The binder covers a mixed surface on 4-hydroxy-tetrahydrodipicolinate reductase, where loops offer exposed backbone groups alongside nonpolar patches and positively charged side chains. It is a 65-residue minibinder with an N-terminal loop and three helices.

Target sequence: MKVAVLGAKGRMGTEAVAAINAATDLTLSAALDIEDALDKLIQTGTEIIVDFTTPDSVMKNLEFAINNGIHVVVGTTGFDDKKIEHLKTLLIKQPKVGALIAPNFGLGAVLMMQFSQTAAKYFESAEIIEMHHANKIDAPSGTAVRTAEMITAARKESNKANMPDATISSLPGARGAKVGDVPVHSIRGHGYVAHQEVVFSDAGETLTIRHDSINRSGFMPGVLIGIRNVVKFPGLTIGLENYMGGIK

Starting binder: RFYYFNDFDDDELQEEIRKALERARRRIRRRGGDDNDPEFQAILRALRDFFRNGSSFEELMRAFQ

Predicted complex (target, then binder):
Amino acid sequence: MKVAVLGAKGRMGTEAVAAINAATDLTLSAALDIEDALDKLIQTGTEIIVDFTTPDSVMKNLEFAINNGIHVVVGTTGFDDKKIEHLKTLLIKQPKVGALIAPNFGLGAVLMMQFSQTAAKYFESAEIIEMHHANKIDAPSGTAVRTAEMITAARKESNKANMPDATISSLPGARGAKVGDVPVHSIRGHGYVAHQEVVFSDAGETLTIRHDSINRSGFMPGVLIGIRNVVKFPGLTIGLENYMGGIK
Amino acid sequence: RFYYFNDFDDDELQEEIRKALERARRRIRRRGGDDNDPEFQAILRALRDFFRNGSSFEELMRAFQ
């Protein structure tokens, strides 16, 4: 399969180029960035694009690709409901074209969230600890917020009782920030990269699901799953888990 | 509302936001303002909306203008 990378000079784009070149079933047809014309996608016979560009450019890139019958795997943020509906209208006109928007390409992170959703049905309590580098400007992390939301929804669907907590004396923040039903604790410091523990507990046991993201190359197995499967899923797919059979 | 959830992978976006914050802070200080300036407070609110509530990137970037 002939694959092009858009945003090829960025940190994720560089990793994607290396991963495609190392894969024996894939051929890098183009490595494009802001100065390059999208017409090169046609000239090279590109079948699939991987977009790691910017919120300002992603929709233009996807419109071009989809209108030319090219499948799209998207790792760029910046989508809202209007942009999603617009993509759906483009894809209706191109019924063989697949589009994946993956909020997370980390297989471990995706599995951690899916396993947490399942575990939430069976354990009395759940809490999240996340650790990130000191330059991260938001807390809790997006992954922790999403995990807590999924746990909360699963608990509601299972009619779970409130988590026990006998705390009556506490400094502000000692029990973390509550996202839905779930306390989330955020650690920051240089030395961390991106880490999360989801701790489930009940009388007599605990279950910890931990994911450590150490290097951007760790996202490449998920990117390759997106590339290898997008041709099989015409239309819009949101979330890499939808390409990972048996984990939902 | 859709976010990019790869916390490690969003560091280029966060670098751009930090740079924009630095530029805004310098602009405000040149006119005699500080972090209490209404423009800076509006930027901080837009950042909270973006990260917490999933407001669009375009809405965030308007706050830096």

Binder helix 1 supplies much of the starting interface: F8 lies against target V193 and F219, and acidic side chains pair with target R11, K136 and R216. All structures and binding changes here are computed predictions, not measurements. Each mutant is built on the working design, the best so far, and mutations always refer to the binder.

## Mutant 1: N6->A

N6->A does essentially nothing to predicted binding. This loop residue loses its contact with target F219 but still touches N104 and keeps its backbone hydrogen bond to P103, a bond that needs no particular side chain. N6 stays.

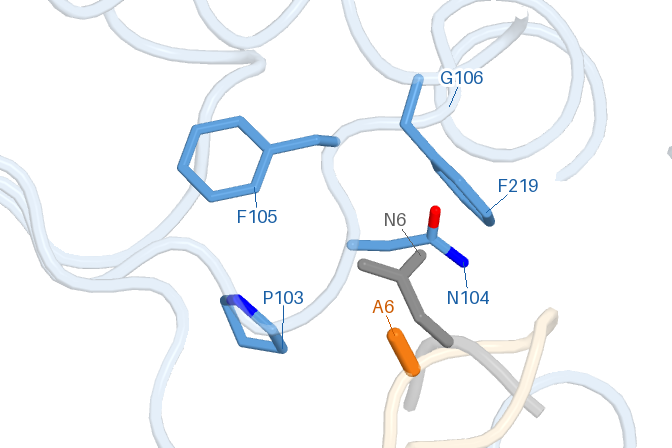
N6->A near target P103, N104 and F219, with the old side chain gray, the new one orange and target residues blue. Here and below, any dashes link polar atoms that lie close in one sampled model; the description keeps to bonds found in a majority of the models.

## Mutant 2: D9->Q/Q14->N

D9->Q/Q14->N makes a better predicted binder and becomes the working design. In helix 1, D9 only rested against target M12. The longer, neutral glutamine also reaches F219 and hydrogen-bonds to the backbone of target G75, A102 and F105. Binder N14 keeps a bond to target I137, exchanges one to D138 for the N135 backbone, and loses some packing. Q9 looks the likelier contributor, but neither mutation is tested alone.

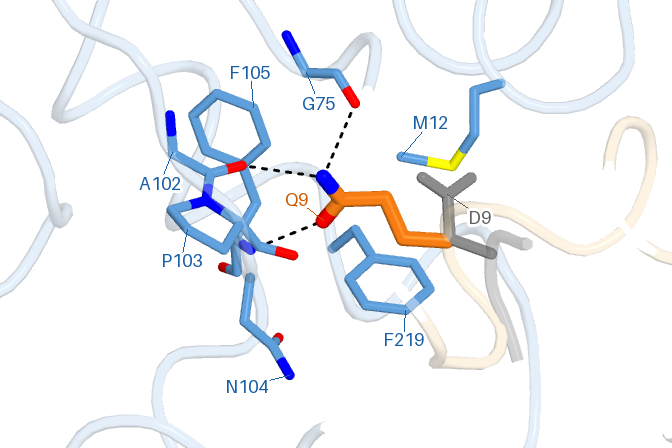
D9->Q among target M12, G75, A102, F105 and F219.

## Mutant 3: N6->D/D11->E/E58->G

With N6->D/D11->E/E58->G, modelled association is disfavored relative to the working design, which stands. Binder D6 gains a hydrogen bond to target N104, and E11 preserves the salt bridges to R11 and R216. In helix 3, G58 gives up a salt bridge to target K83 for a backbone bond to D56. That loss, or glycine's flexibility, may contribute.

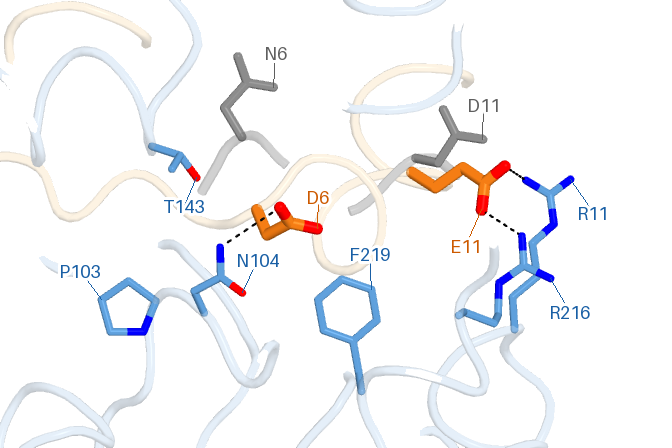
N6->D/D11->E near target R11, N104 and R216, with the old binder overlaid on the new pose.

## Mutant 4: F2->Y/Q9->F/N14->Q

F2->Y/Q9->F/N14->Q is predicted to bind worse and is dropped. Binder Y2 only grazes target F79, and Q14 recovers its original contacts. F9 settles against target T76 and T77, but its ring cannot replace glutamine's hydrogen bonds to the target backbone, a plausible source of the decline.

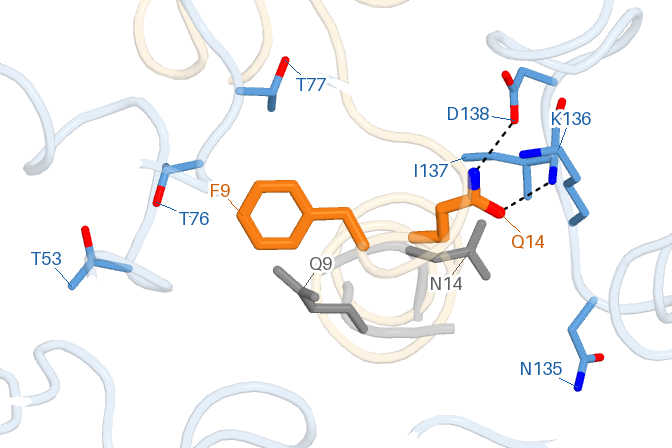
Q9->F/N14->Q near target T76, T77, I137 and D138, with the old binder overlaid on the new pose.

## Mutant 5: D11->N

D11->N is expected to bind less avidly than the working design. The helix 1 aspartate forms salt bridges with target R11 and R216, whereas asparagine, similar in size but neutral, hardly engages either. This single mutation suggests that the charge itself matters, and D11 stays.

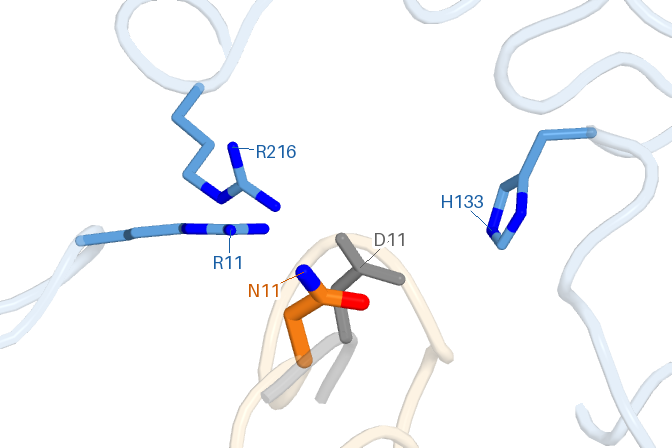
D11->N beside target R11, H133 and R216.

## Mutant 6: R52->Y

R52->Y improves predicted binding and is carried forward. The helix 2 arginine had no stable contact with the target. Tyrosine lies against target P140 and V145 and hydrogen-bonds to the backbone of A139 and P140. A ring tipped with a hydroxyl seems well suited to this mix of nonpolar side chains and exposed backbone.

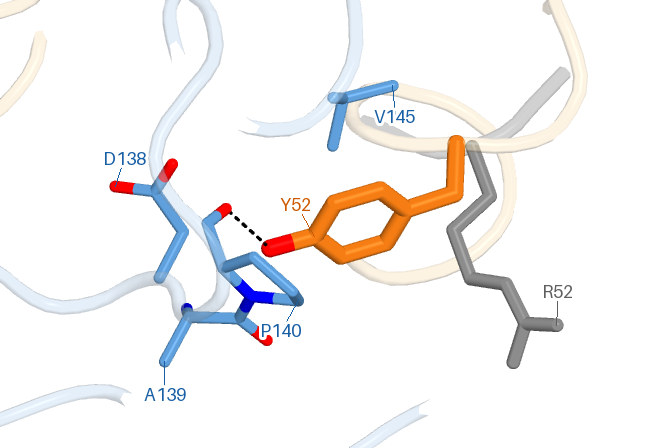
R52->Y beside target A139, P140 and V145.

## Mutant 7: Y3->I/E12->D/E15->D

Y3->I/E12->D/E15->D gives an equivalent binder in the model and is not adopted. In the binder's loop, I3 still touches target F79 but loses tyrosine's contacts with D80, D81, I84 and I238. Both shortened helix 1 acids form salt bridges with target R11, while binder D11 loses its own. Gains and losses may cancel.

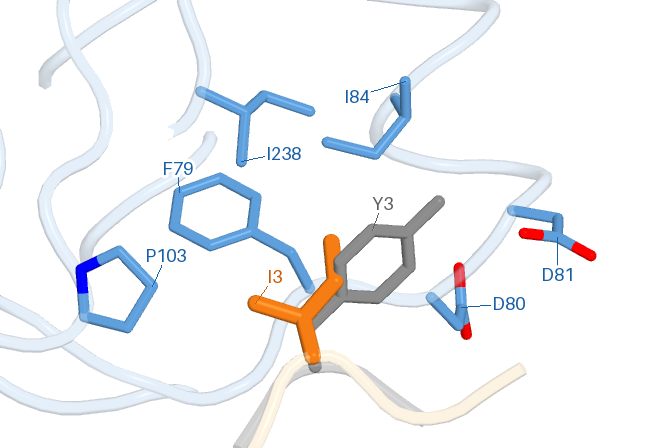
Y3->I near target F79, D81, I84 and I238.

## Mutant 8: N14->V/R18->L

For N14->V/R18->L, computed association is less favorable, so the working design stands. Binder L18 touches target I137 as arginine did, but V14 loses asparagine's hydrogen bond to the I137 backbone. That missing bond could explain the result, though a cost from leucine cannot be excluded.

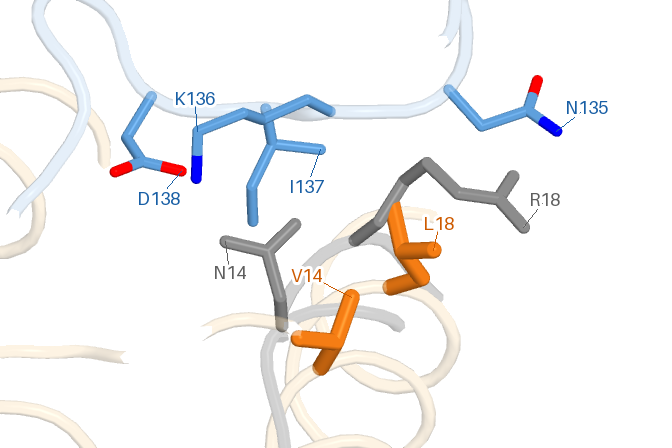
N14->V/R18->L beside target N135, K136, I137 and D138.

## Mutant 9: Y4->D/D11->E

Y4->D/D11->E probably binds worse, according to the model, and is set aside. Binder loop residue Y4 spans target P103, G142, T143 and R146, while the small aspartate reaches only G142. Lost packing is a reasonable explanation. However, binder E11, despite keeping its salt bridges, also appeared in the disfavored mutant 3.

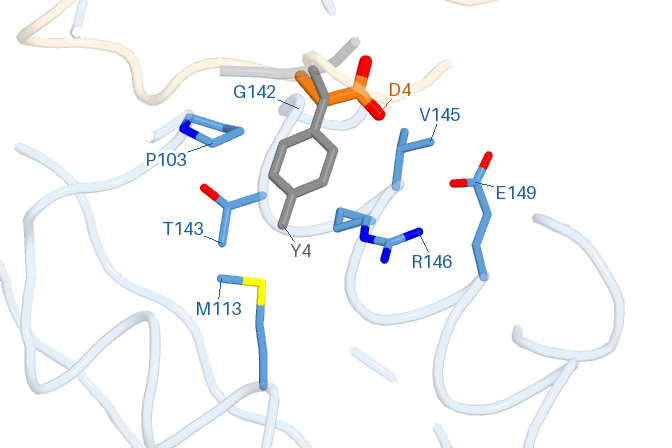
Y4->D near target P103, G142, T143 and R146.

## Mutant 10: E59->D

E59->D is expected to bind about as well as the working design. Neither acid makes lasting contact with the target from this helix 3 position, which probably explains the indifference. E59 stays.

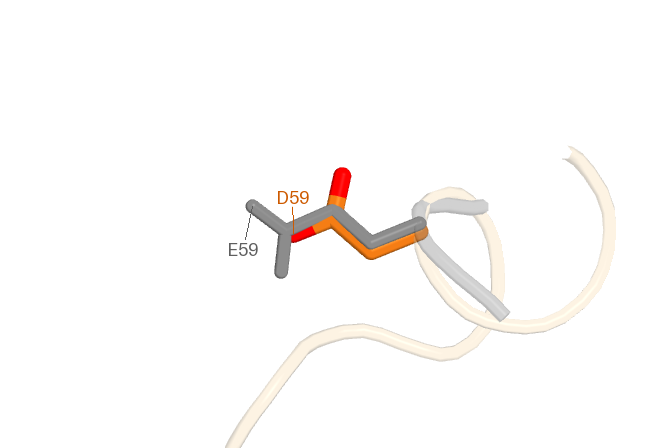
E59->D, with no target residue close enough to draw.

## Mutant 11: R1->L/F8->W/F57->S

R1->L/F8->W/F57->S reduces predicted binding and is discarded. Binder position 1 only brushes the target either way. The bulkier W8 loses contact with target S213 and N215, while S57 still meets P55 but offers it less nonpolar surface. Either change could be costly.

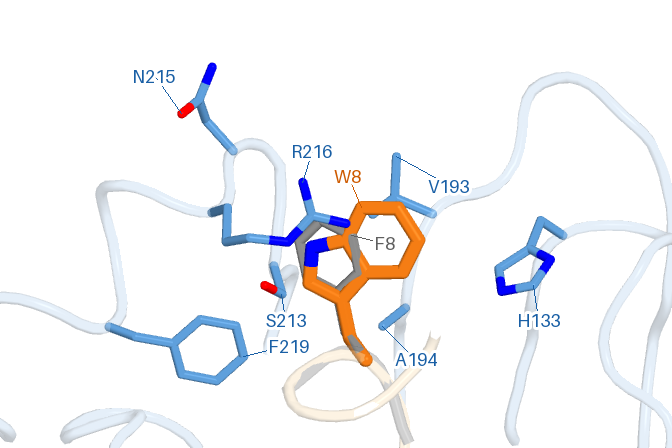
F8->W among target V193, S213, N215, R216 and F219.

## Mutant 12: D7->W/E15->Q

D7->W/E15->Q yields a binder predicted to match the working design, which is retained. W7 gives up a salt bridge to target K136, but escapes the like charge of D138 and spreads over H132, H133, N135 and A194. Binder Q15 replaces a salt bridge to target R11 with a hydrogen bond. Added packing may offset the lost charge pairs.

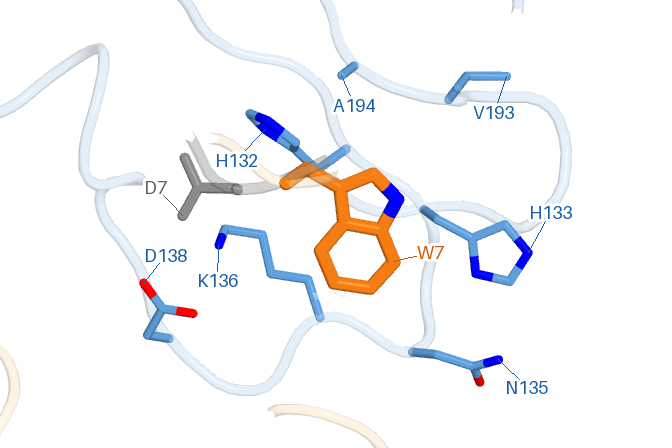
D7->W near target H132, H133, K136 and D138.

## Mutant 13: F8->E/D10->M/N14->Q

With F8->E/D10->M/N14->Q, modelled association is on par with the working design, and nothing is carried forward. Binder E8 loses much of phenylalanine's packing, though its backbone bonds to target R216. M10 extends from target T77 to T76, and Q14 bonds to D138 instead of I137. An aromatic residue at position 8 appears dispensable in this combination.

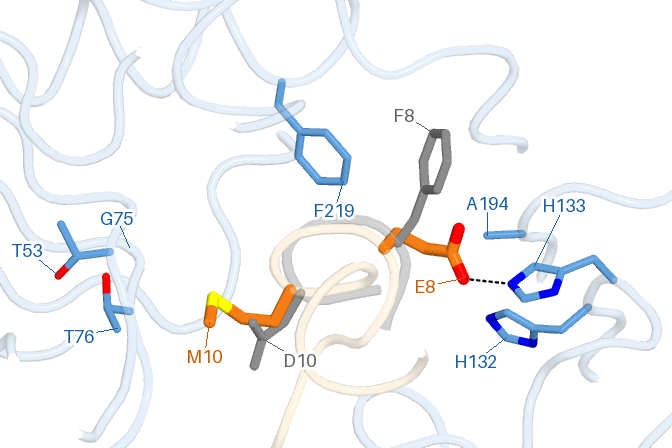
F8->E/D10->M near target T76, A194 and F219.

## Mutant 14: F5->Y/D10->V/R18->L

F5->Y/D10->V/R18->L is predicted to bind far worse and is dropped. Binder Y5 and L18 preserve contacts with target T77 and I137, respectively, while V10 loses T77. Binder Y3 and Y4 also shed some contacts. These modest changes do not readily explain so large a decline.

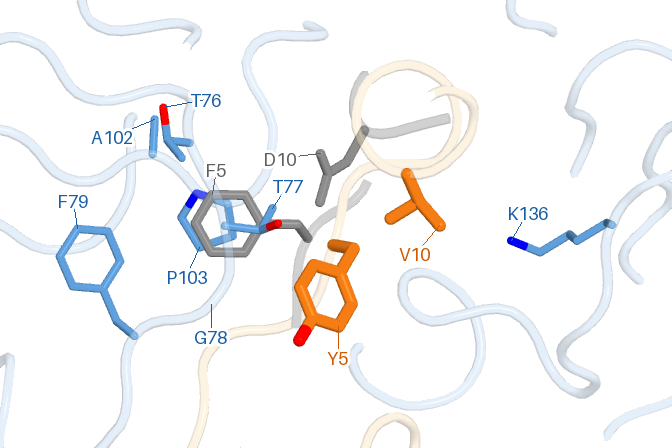
F5->Y/D10->V near target T76, T77, F79 and P103.

## Mutant 15: F8->Y/Q9->F

F8->Y/Q9->F is expected to bind far less avidly than the working design, which stands. Binder Y8 gains target N104 but loses V193, N215 and R216. F9 finds nonpolar partners in target M12, F52, F105 and F219, yet forfeits glutamine's hydrogen bonds. Together with mutant 4, this suggests that packing cannot replace those bonds, although Q9->F is never isolated.

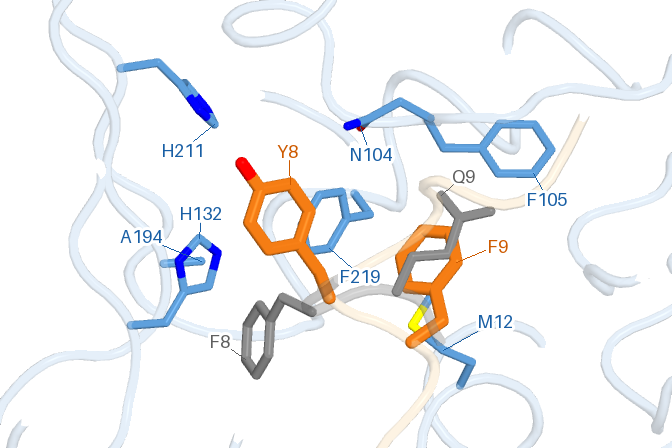
F8->Y/Q9->F among target M12, N104, F105 and F219.

## Mutant 16: R1->G/D10->M/E12->D

R1->G/D10->M/E12->D makes a better predicted binder and is adopted. G1 has no stable target contact, but neighboring binder F2 now rests on target F79 and D80. M10 keeps the contact with target T77, and D12 trades packing on G10 and R11 for a salt bridge to R11. M10 and D12 each appeared earlier in neutral combinations, so credit cannot go to any single mutation.

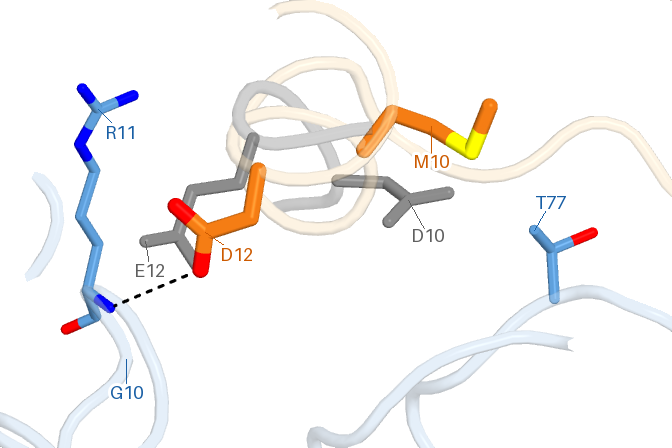
D10->M/E12->D near target G10, R11 and T77.

## What the target wants

Mutant 16 is the best design overall. It carries R1->G/D9->Q/D10->M/E12->D/Q14->N/R52->Y and is predicted to bind far better than the start.

Final binder: GFYYFNDFQMDDLNEEIRKALERARRRIRRRGGDDNDPEFQAILRALRDFFYNGSSFEELMRAFQ

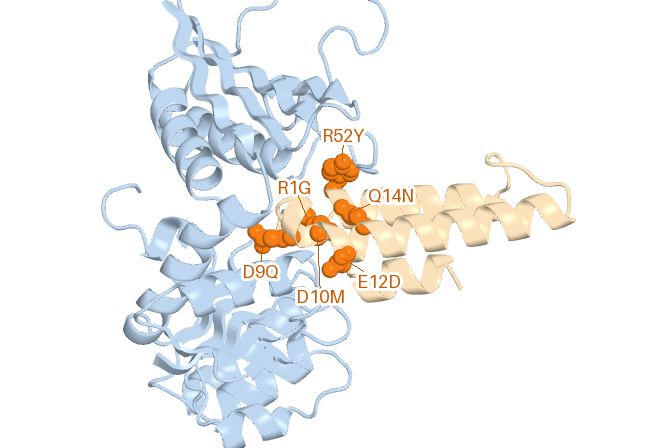
The final complex, with the target pale blue, the binder pale orange and side chains that differ from the start as orange spheres.

The predictions most clearly favor aspartate at binder position 11, facing target R11 and R216, and tyrosine at 52, against target P140 and V145. Evidence from combined mutations also favors amides that reach the target backbone, especially glutamine at 9 and, less certainly, asparagine at 14. Binder Y4, F8 and F57 supply aromatic packing, and acids at 12 and 15 pair with target R11. Positions 6 and 59 tolerate alanine and aspartate, respectively.

The predictions argue against neutralizing binder position 11 or putting phenylalanine at 9. Glutamate at 11, leucine at 18, aspartate at 4, larger rings at 8 and valine at 10 or 14 also deserve caution, since they appear only in disfavored combinations, though their individual costs remain unknown.